# Supplementary Note: Stepwise Substitutions in a Three-Helix Minibinder Against UPF0102 Protein EYC68_19600

## Target, site and starting design

The target was UPF0102 protein EYC68_19600 from a Chloroflexota bacterium; the sequence used may be one domain of it. The binder was a 63-residue minibinder of three helices.

Target sequence: MATNTHARKNFGDSAERLAALHLEQNGYQILARNVRTRYGEIDLVAQDADGLAFVEVKARRTRNHGAPEEALTPRKQLKLVQLGDTFIAEHELFHDKAWRIDVVAIELDKTGKLIRVEIIKNAVQM

Starting binder sequence: MTAEQQKSFMKQADELEKQVEESGTKDKELHKLNRSLKQFVAEGNLTPEFIEQLIAKIKKGLQ

The two are predicted to dock like this:
Amino acid sequence: MATNTHARKNFGDSAERLAALHLEQNGYQILARNVRTRYGEIDLVAQDADGLAFVEVKARRTRNHGAPEEALTPRKQLKLVQLGDTFIAEHELFHDKAWRIDVVAIELDKTGKLIRVEIIKNAVQM
Amino acid sequence: MTAEQQKSFMKQADELEKQVEESGTKDKELHKLNRSLKQFVAEGNLTPEFIEQLIAKIKKGLQ
Repeated sequence: MATNTHARKNFGDSAERLAALHLEQNGYQILARNVRTRYGEIDLVAQDADGLAFVEVKARRTRNHGAPEEALTPRKQLKLVQLGDTFIAEHELFHDKAWRIDVVAIELDKTGKLIRVEIIKNAVQM
Repeated sequence: MTAEQQKSFMKQADELEKQVEESGTKDKELHKLNRSLKQFVAEGNLTPEFIEQLIAKIKKGLQ
């Protein structure tokens, strides 16, 4: 009845948790999750030695290993920049922080088993 | 963060706000941390670890 909606939400929640764990293993600290702005939601806010990162989590089930990661569309790139700008404007603690947009790409097989996790730093040029 | 954690952090943020005000400090960074803590706890999106770091910074600034 509502299984597709619940399954999709559970898939996304699981992917975000996997992304956060992987980021932490790679020197990031997760500062916030699912941050809502007036223009949309930021999946993760994190920081590492290089600064503040707004992280978009992209998860998909792949039919074969090694399929190319799908590029962010120009529209999505602009939206992510807008979200980052909005977060900075609304949170004075970070007004002077250098920031970037990162992507965590997660590939799962048909059964939901993790195939690959990749951090793509500076995924959007500003 | 759970609703229970958020309530606890809000109580701590309220108490720290009083302490910062009572201190009479003109430390702009401490006031910014205090305002930011209140904002972030109300929004509920920060990790407990980061909230604890902000709380610790404010307490250190009051010493």

The target site had two parts. One was a strand region, Gln29 to Arg36 with neighbouring Gln47, which offered exposed backbone and the side chains of Ile30, Leu31 and Val35. The other was a mostly helical segment, Glu90 to Phe94, which combined acidic Glu90 and Glu92 with His91, Leu93 and Phe94. Helix 2 of the binder lay along the second part, while the loop after it and the start of helix 3 met the strands.

Complex structures were modelled, and every verdict on binding was read from those models; nothing was measured. Each step was compared with the incumbent, the best design so far.

## 1. Ser36 to Met

Binder Ser36, on helix 2, rested against target Leu93. The substitution put a long, flexible hydrophobic side chain in place of a small polar one. The effect of Ser36 to Met on binding was predicted to be strongly negative, and the starting design remained the incumbent. The model gave no reliable placement for the variant, so its contacts could not be read. Methionine's greater bulk was probably hard to fit in a place that had held serine.

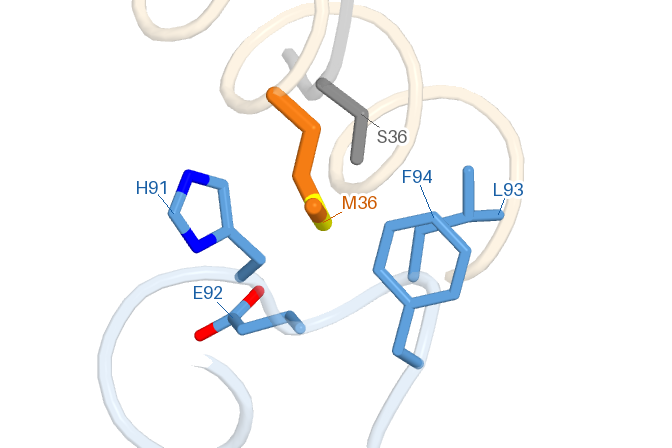
Ser36 to Met in close-up, with the old side chain in gray, the new one in orange and target residues His91, Glu92, Leu93 and Phe94 in blue. Throughout, dashed lines are the polar contacts of just the one model drawn; the text goes by what most predictions agree on, which may be fewer bonds.

## 2. Gln19 to Lys

Binder Gln19, on helix 1, had no steady contact with the target. The substitution exchanged a neutral polar side chain for a positively charged one. The Gln19 to Lys variant was predicted to bind the target about equally well, and the incumbent was kept. Lys19 made no steady contact either, which probably explains the small effect.

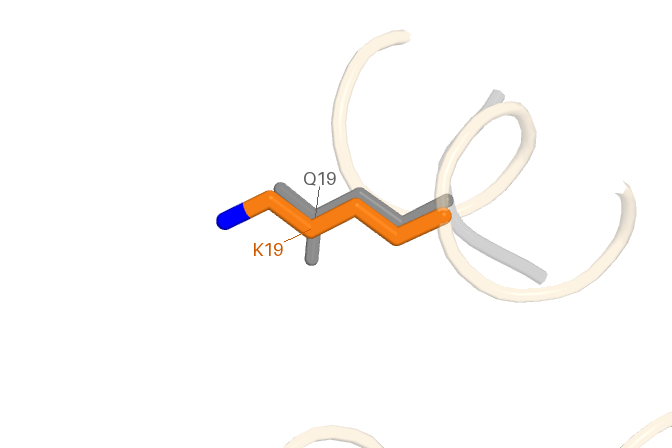
Ser-free view of position 19 on helix 1, showing Gln19 to Lys with no target residue close enough to be drawn.

## 3. Asn34 to Ser

Binder Asn34 was on helix 2 but had no steady contact with the target. Serine is smaller and also polar. For Asn34 to Ser, the predicted call was enhanced binding, and the variant became the incumbent. Ser34 touched nothing on the target, so the contacts did not explain the gain. An indirect effect within the binder is possible, but the model did not show one.

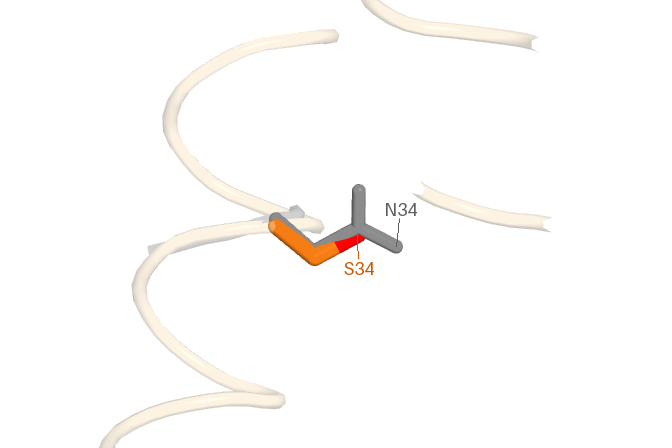
Asn34 to Ser in close-up, with no target residue close enough to be drawn.

## 4. Arg35 to Lys

Binder Arg35, on helix 2, formed a salt bridge with target Glu92. Lysine kept the positive charge but replaced arginine's broad, flat charged group with a single amine. Arg35 to Lys was called far worse by the prediction, and the Ser34 design stayed the incumbent. Lys35 had no steady contact with the target, and the salt bridge was gone. Positive charge alone was apparently not enough here; arginine's larger charged group probably held Glu92 better.

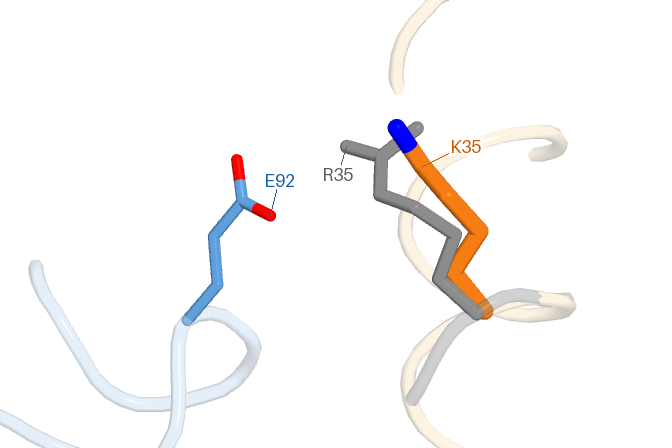
Arg35 to Lys in close-up, with target residue Glu92.

## 5. Lys32 to Gly

Binder Lys32, one helical turn before Ser36 on helix 2, lay against target Glu92. Glycine removed the whole side chain, and with it the charge. Lys32 to Gly was predicted to give a much worse binder, and the incumbent was unchanged. Gly32 kept only a marginal contact with Glu92. Elsewhere, binder Phe50 came to rest on target Leu93, while Ser36 lost its contact with that residue. The likeliest reason is the loss of a positively charged side chain beside an acidic one.

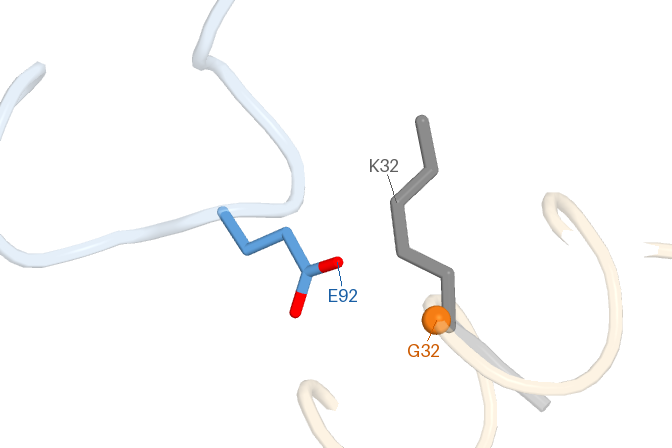
Lys32 to Gly in close-up, with target residue Glu92.

## 6. Glu43 to Leu

Binder Glu43, near the end of helix 2, hydrogen-bonded to target His91 and lay against it. Leucine is of broadly similar size but has neither charge nor hydrogen-bonding groups in its side chain. Set against the incumbent, the Glu43 to Leu variant was predicted to be a far weaker binder of the target, and it was not carried forward. Leu43 only grazed His91, and the hydrogen bond was lost. Binder Leu46 gained a contact with target Ala32, but Ser36 lost Leu93. A hydrophobic side chain probably could not replace the polar link to histidine.

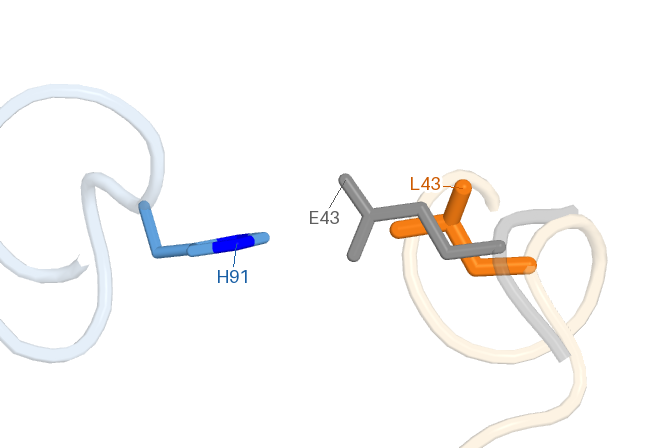
Glu43 to Leu in close-up, with target residue His91.

## 7. Leu46 to Asp

Binder Leu46, in the loop between helices 2 and 3, made only slight contact with target Leu31 and Ala32. Aspartate put a negative charge where there had been a hydrophobic side chain. The effect of Leu46 to Asp on binding was predicted to be strongly negative, and the incumbent stood. No dependable pose came out of the model, so there were no new contacts to interpret. A charged group was probably a poor match for these nonpolar neighbours, though the slight original contact makes the size of the loss hard to explain.

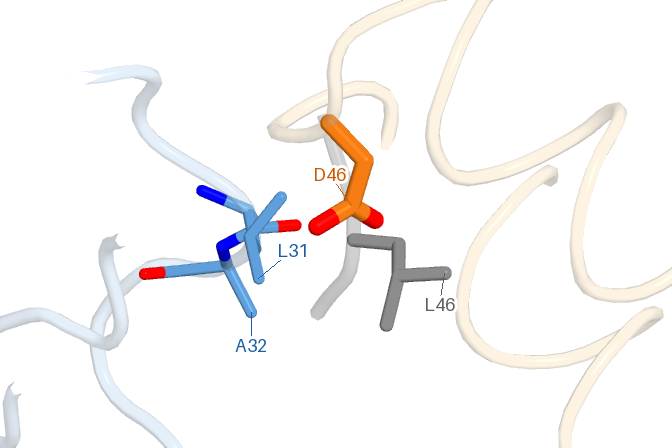
Leu46 to Asp in close-up, with target residues Leu31 and Ala32.

## 8. Thr47 to Glu

Binder Thr47, in the same loop, lay against target Ile30 and Leu31. Its side chain hydrogen-bonded to the backbone of Ile30, and its own backbone paired with that of Leu31. Glutamate is longer and negatively charged. The Thr47 to Glu variant was predicted to bind about as well as the incumbent, which was retained. Glu47 kept the backbone pairing and the contacts with Ile30 and Leu31, lost the side-chain hydrogen bond, and formed a salt bridge with target Arg33. The new charge pairing probably offset the lost bond.

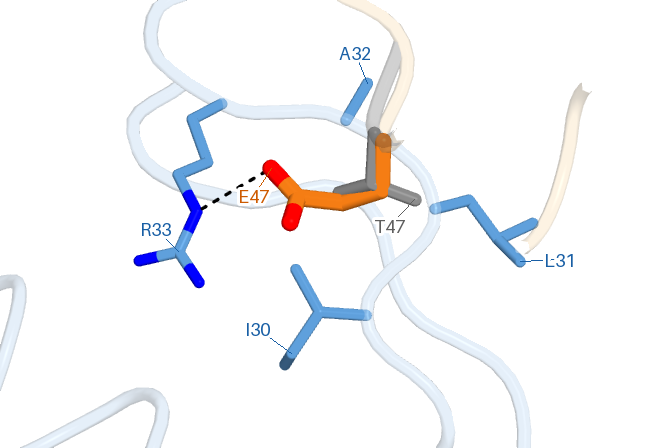
Thr47 to Glu in close-up, with target residues Ile30, Leu31, Ala32 and Arg33.

## 9. Phe50 to Tyr

Binder Phe50, near the start of helix 3, lay against target Leu31 and Phe94. Tyrosine kept the aromatic ring and added a hydroxyl group. For Phe50 to Tyr, the predicted call was enhanced binding, and the variant, which also carried Ser34, became the incumbent. Tyr50 held the same two target residues, and binder Leu33 gained a contact with target Leu93. The ring's role was evidently preserved. The hydroxyl may have helped, but no new hydrogen bond to the target was seen.

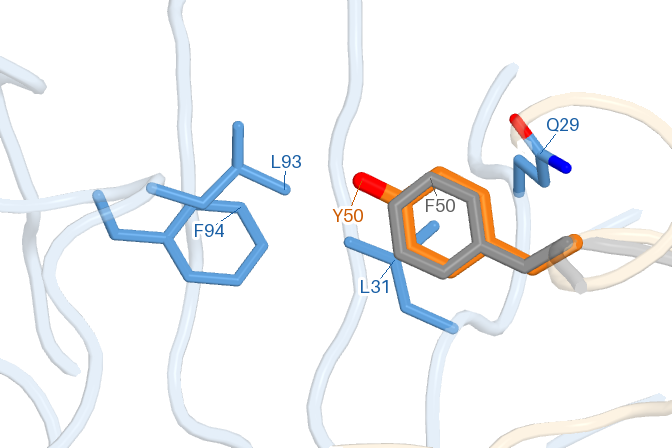
Phe50 to Tyr in close-up, with target residues Gln29, Leu31, Leu93 and Phe94.

## 10. Leu46 to Val

Binder Leu46 was still in slight contact with target Leu31 and Ala32. Valine is also hydrophobic, but shorter. Leu46 to Val was called far worse by the prediction, and the Tyr50 design stayed the incumbent. Val46 kept the same slight contacts, yet the whole pose shifted. Arg35 lost its salt bridge with target Glu92, Ser36 lost Leu93, and binder Glu29 came near Glu92, a like charge. Leu33 moved from Leu93 to Glu92, and the side chain of Thr47 now bonded to the backbone of Leu31. The local contacts did not explain the shift; leucine's extra bulk may have mattered to the loop.

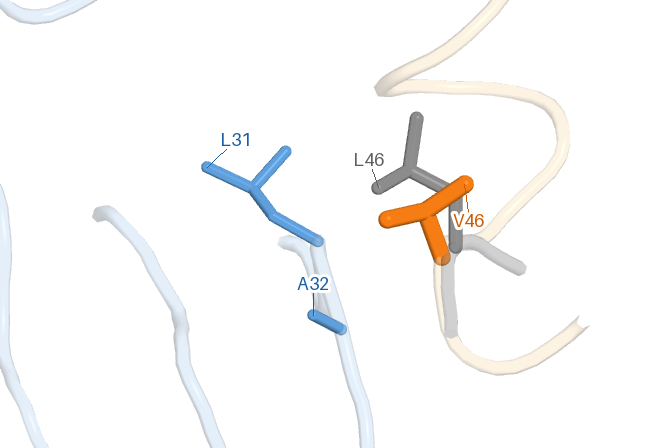
Leu46 to Val in close-up, with target residues Leu31 and Ala32.

## 11. Val41 to Ser

Binder Val41, on helix 2, had no steady contact with the target. Serine exchanged a hydrophobic side chain for a small polar one. Val41 to Ser was predicted to bring no real change in binding, and the incumbent was kept. Ser41 also stayed clear of the target. Among other residues, Thr47 gained a contact with target Leu31 and Leu54 one with Leu93, while Leu33 lost Leu93. The position's distance from the target probably accounts for its tolerance.

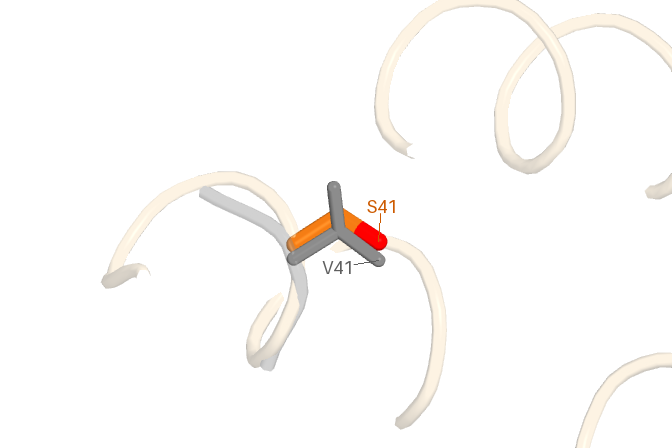
Val41 to Ser in close-up, with no target residue close enough to be drawn.

## 12. Glu43 to Asn

Binder Glu43 again hydrogen-bonded to target His91 and lay against it. Asparagine is polar, but shorter and uncharged. Set against the incumbent, the Glu43 to Asn variant was predicted to be a far weaker binder, and it was set aside. Asn43 only brushed His91, without the hydrogen bond. Leu54 gained Leu93, and Ser36 lost it. Like leucine at this position, asparagine lacked glutamate's acidic group, which is the likeliest common cause.

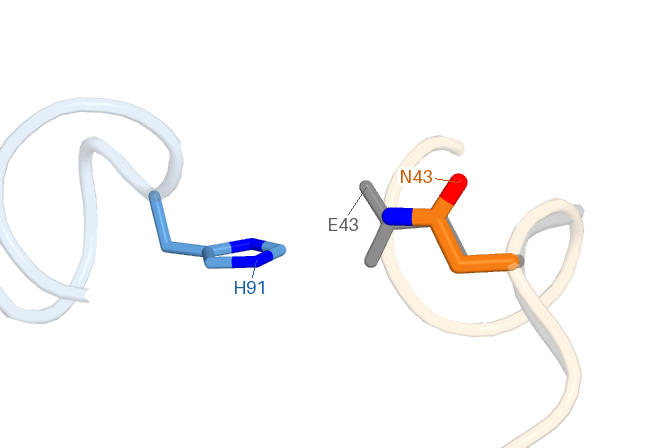
Glu43 to Asn in close-up, with target residue His91.

## 13. Phe40 to Trp

Binder Phe40, on helix 2, lay against target His91, Leu93 and Phe94. Tryptophan is also aromatic, but larger. The effect of Phe40 to Trp on binding was predicted to be negative, and the incumbent was unchanged. Trp40 touched the same three residues, but its neighbours lost ground: Ser36 left Leu93, Glu43 no longer lay against His91, and Tyr50 left Phe94. The larger ring system probably crowded them.

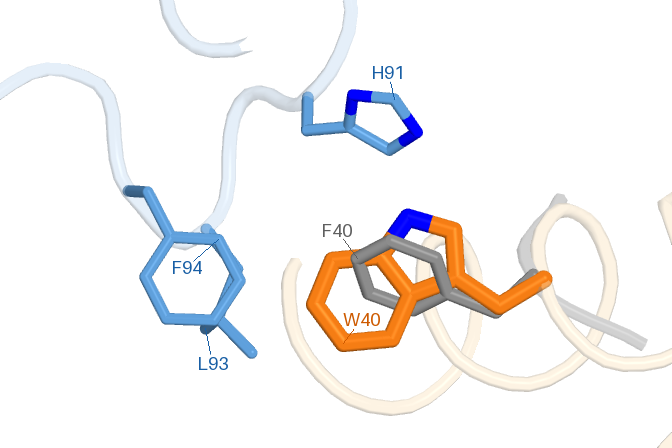
Phe40 to Trp in close-up, with target residues His91, Leu93 and Phe94.

## 14. Phe40 to Leu

The same Phe40, with its contacts to target His91, Leu93 and Phe94, was exchanged for leucine, which is hydrophobic but smaller and not aromatic. The Phe40 to Leu variant was predicted to bind the target better, and it became the incumbent, carrying Ser34, Leu40 and Tyr50. Leu40 itself touched only His91. Elsewhere, the side chain of binder Asn45 gained hydrogen bonds to the backbone of target Arg33 and Asn34, and Leu54 came to rest on Leu93. The smaller side chain probably left its neighbours more room.

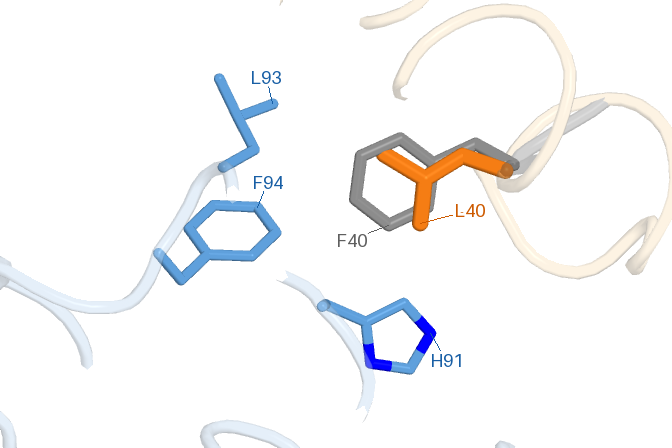
Phe40 to Leu in close-up, with target residues His91, Leu93 and Phe94.

## 15. Tyr50 to Ile

Binder Tyr50 lay against target Leu31 and Phe94. Isoleucine kept hydrophobic bulk but removed the aromatic ring and the hydroxyl. For Tyr50 to Ile, the predicted call was greatly reduced binding, and the incumbent stayed in place. Ile50 touched Gln29 and Leu31 but no longer Phe94. The side-chain hydrogen bonds of Asn45 disappeared, as did the contact of Arg35's side chain against Glu92. Loss of the aromatic ring beside Phe94 is the likeliest reason.

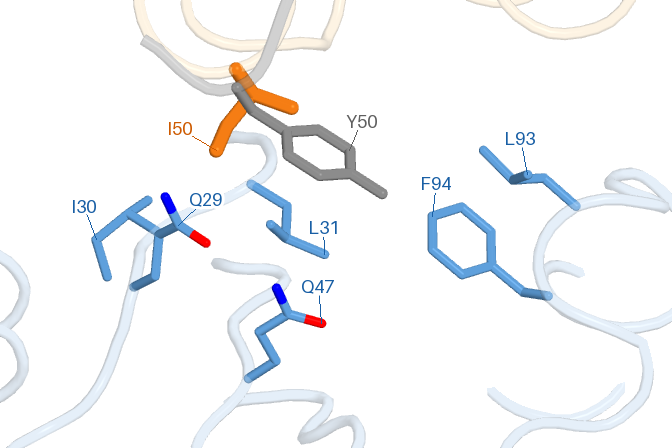
Tyr50 to Ile in close-up, with target residues Gln29, Ile30, Leu31, Gln47, Leu93 and Phe94.

## 16. Leu54 to Ala

Binder Leu54, on helix 3, lay against target Leu93. Alanine left only a small hydrophobic stub. Leu54 to Ala was called worse by the prediction, and the incumbent was retained. Ala54 scarcely reached Leu93. Ser36 also lost that residue, Arg35 lost both its salt bridge and its packing with Glu92, and binder Glu29 moved against Glu92 despite the like charge. Thr47 gained a side-chain hydrogen bond to the backbone of Leu31. The shorter side chain probably gave up useful hydrophobic contact.

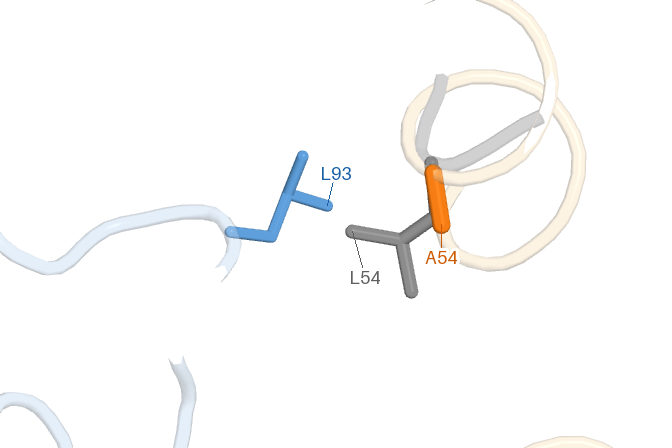
Leu54 to Ala in close-up, with the old binder laid onto the new pose and target residue Leu93.

## Final design

The best design overall was the one from step 14, which differed from the start by Asn34 to Ser, Phe40 to Leu and Phe50 to Tyr. It was predicted to bind far better than the starting design, with a confidently modelled interface.

Final binder sequence: MTAEQQKSFMKQADELEKQVEESGTKDKELHKLSRSLKQLVAEGNLTPEYIEQLIAKIKKGLQ

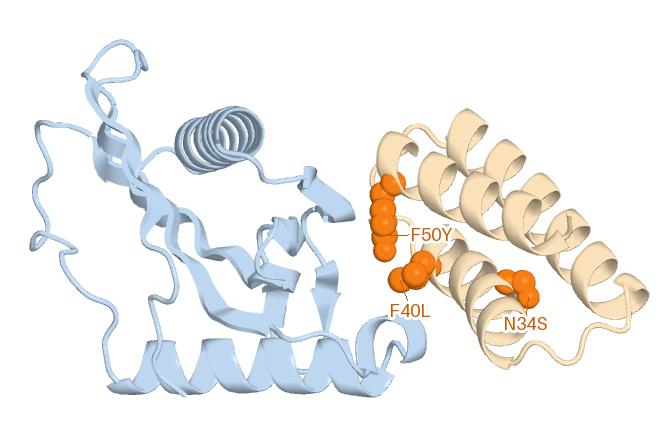
The whole final complex, with the target in pale blue, the binder in pale orange and the side chains that differ from the start as orange spheres.

## What this target wants from a binder

The predictions favored a helix 2 matched to the target's Glu90 to Phe94 segment. Facing Glu92, they favored a positively charged side chain at position 32 and specifically arginine at 35, where lysine fell far short. Position 43 called for glutamate to bond with His91; neither a hydrophobic nor a neutral polar replacement served. Position 36 favored small serine over bulky methionine. At 40, leucine was preferred to phenylalanine, and phenylalanine to tryptophan, so less bulk looked better there even with fewer direct contacts.

Against the strands, position 50 favored an aromatic side chain, with tyrosine ahead of phenylalanine and isoleucine far behind. Leucine at 54 was worth keeping for Leu93. Position 47 accepted threonine or glutamate, both of which kept the backbone pairing with Leu31. Leucine at 46 was best left alone, since both aspartate and valine were costly, though its slight contacts did not show why.

Away from the interface, positions 19 and 41 tolerated change, while serine at 34 helped for reasons the contacts left open. The main things to avoid were lost charge pairing at Glu92, a lost hydrogen bond at His91, and excess bulk at positions 36 and 40.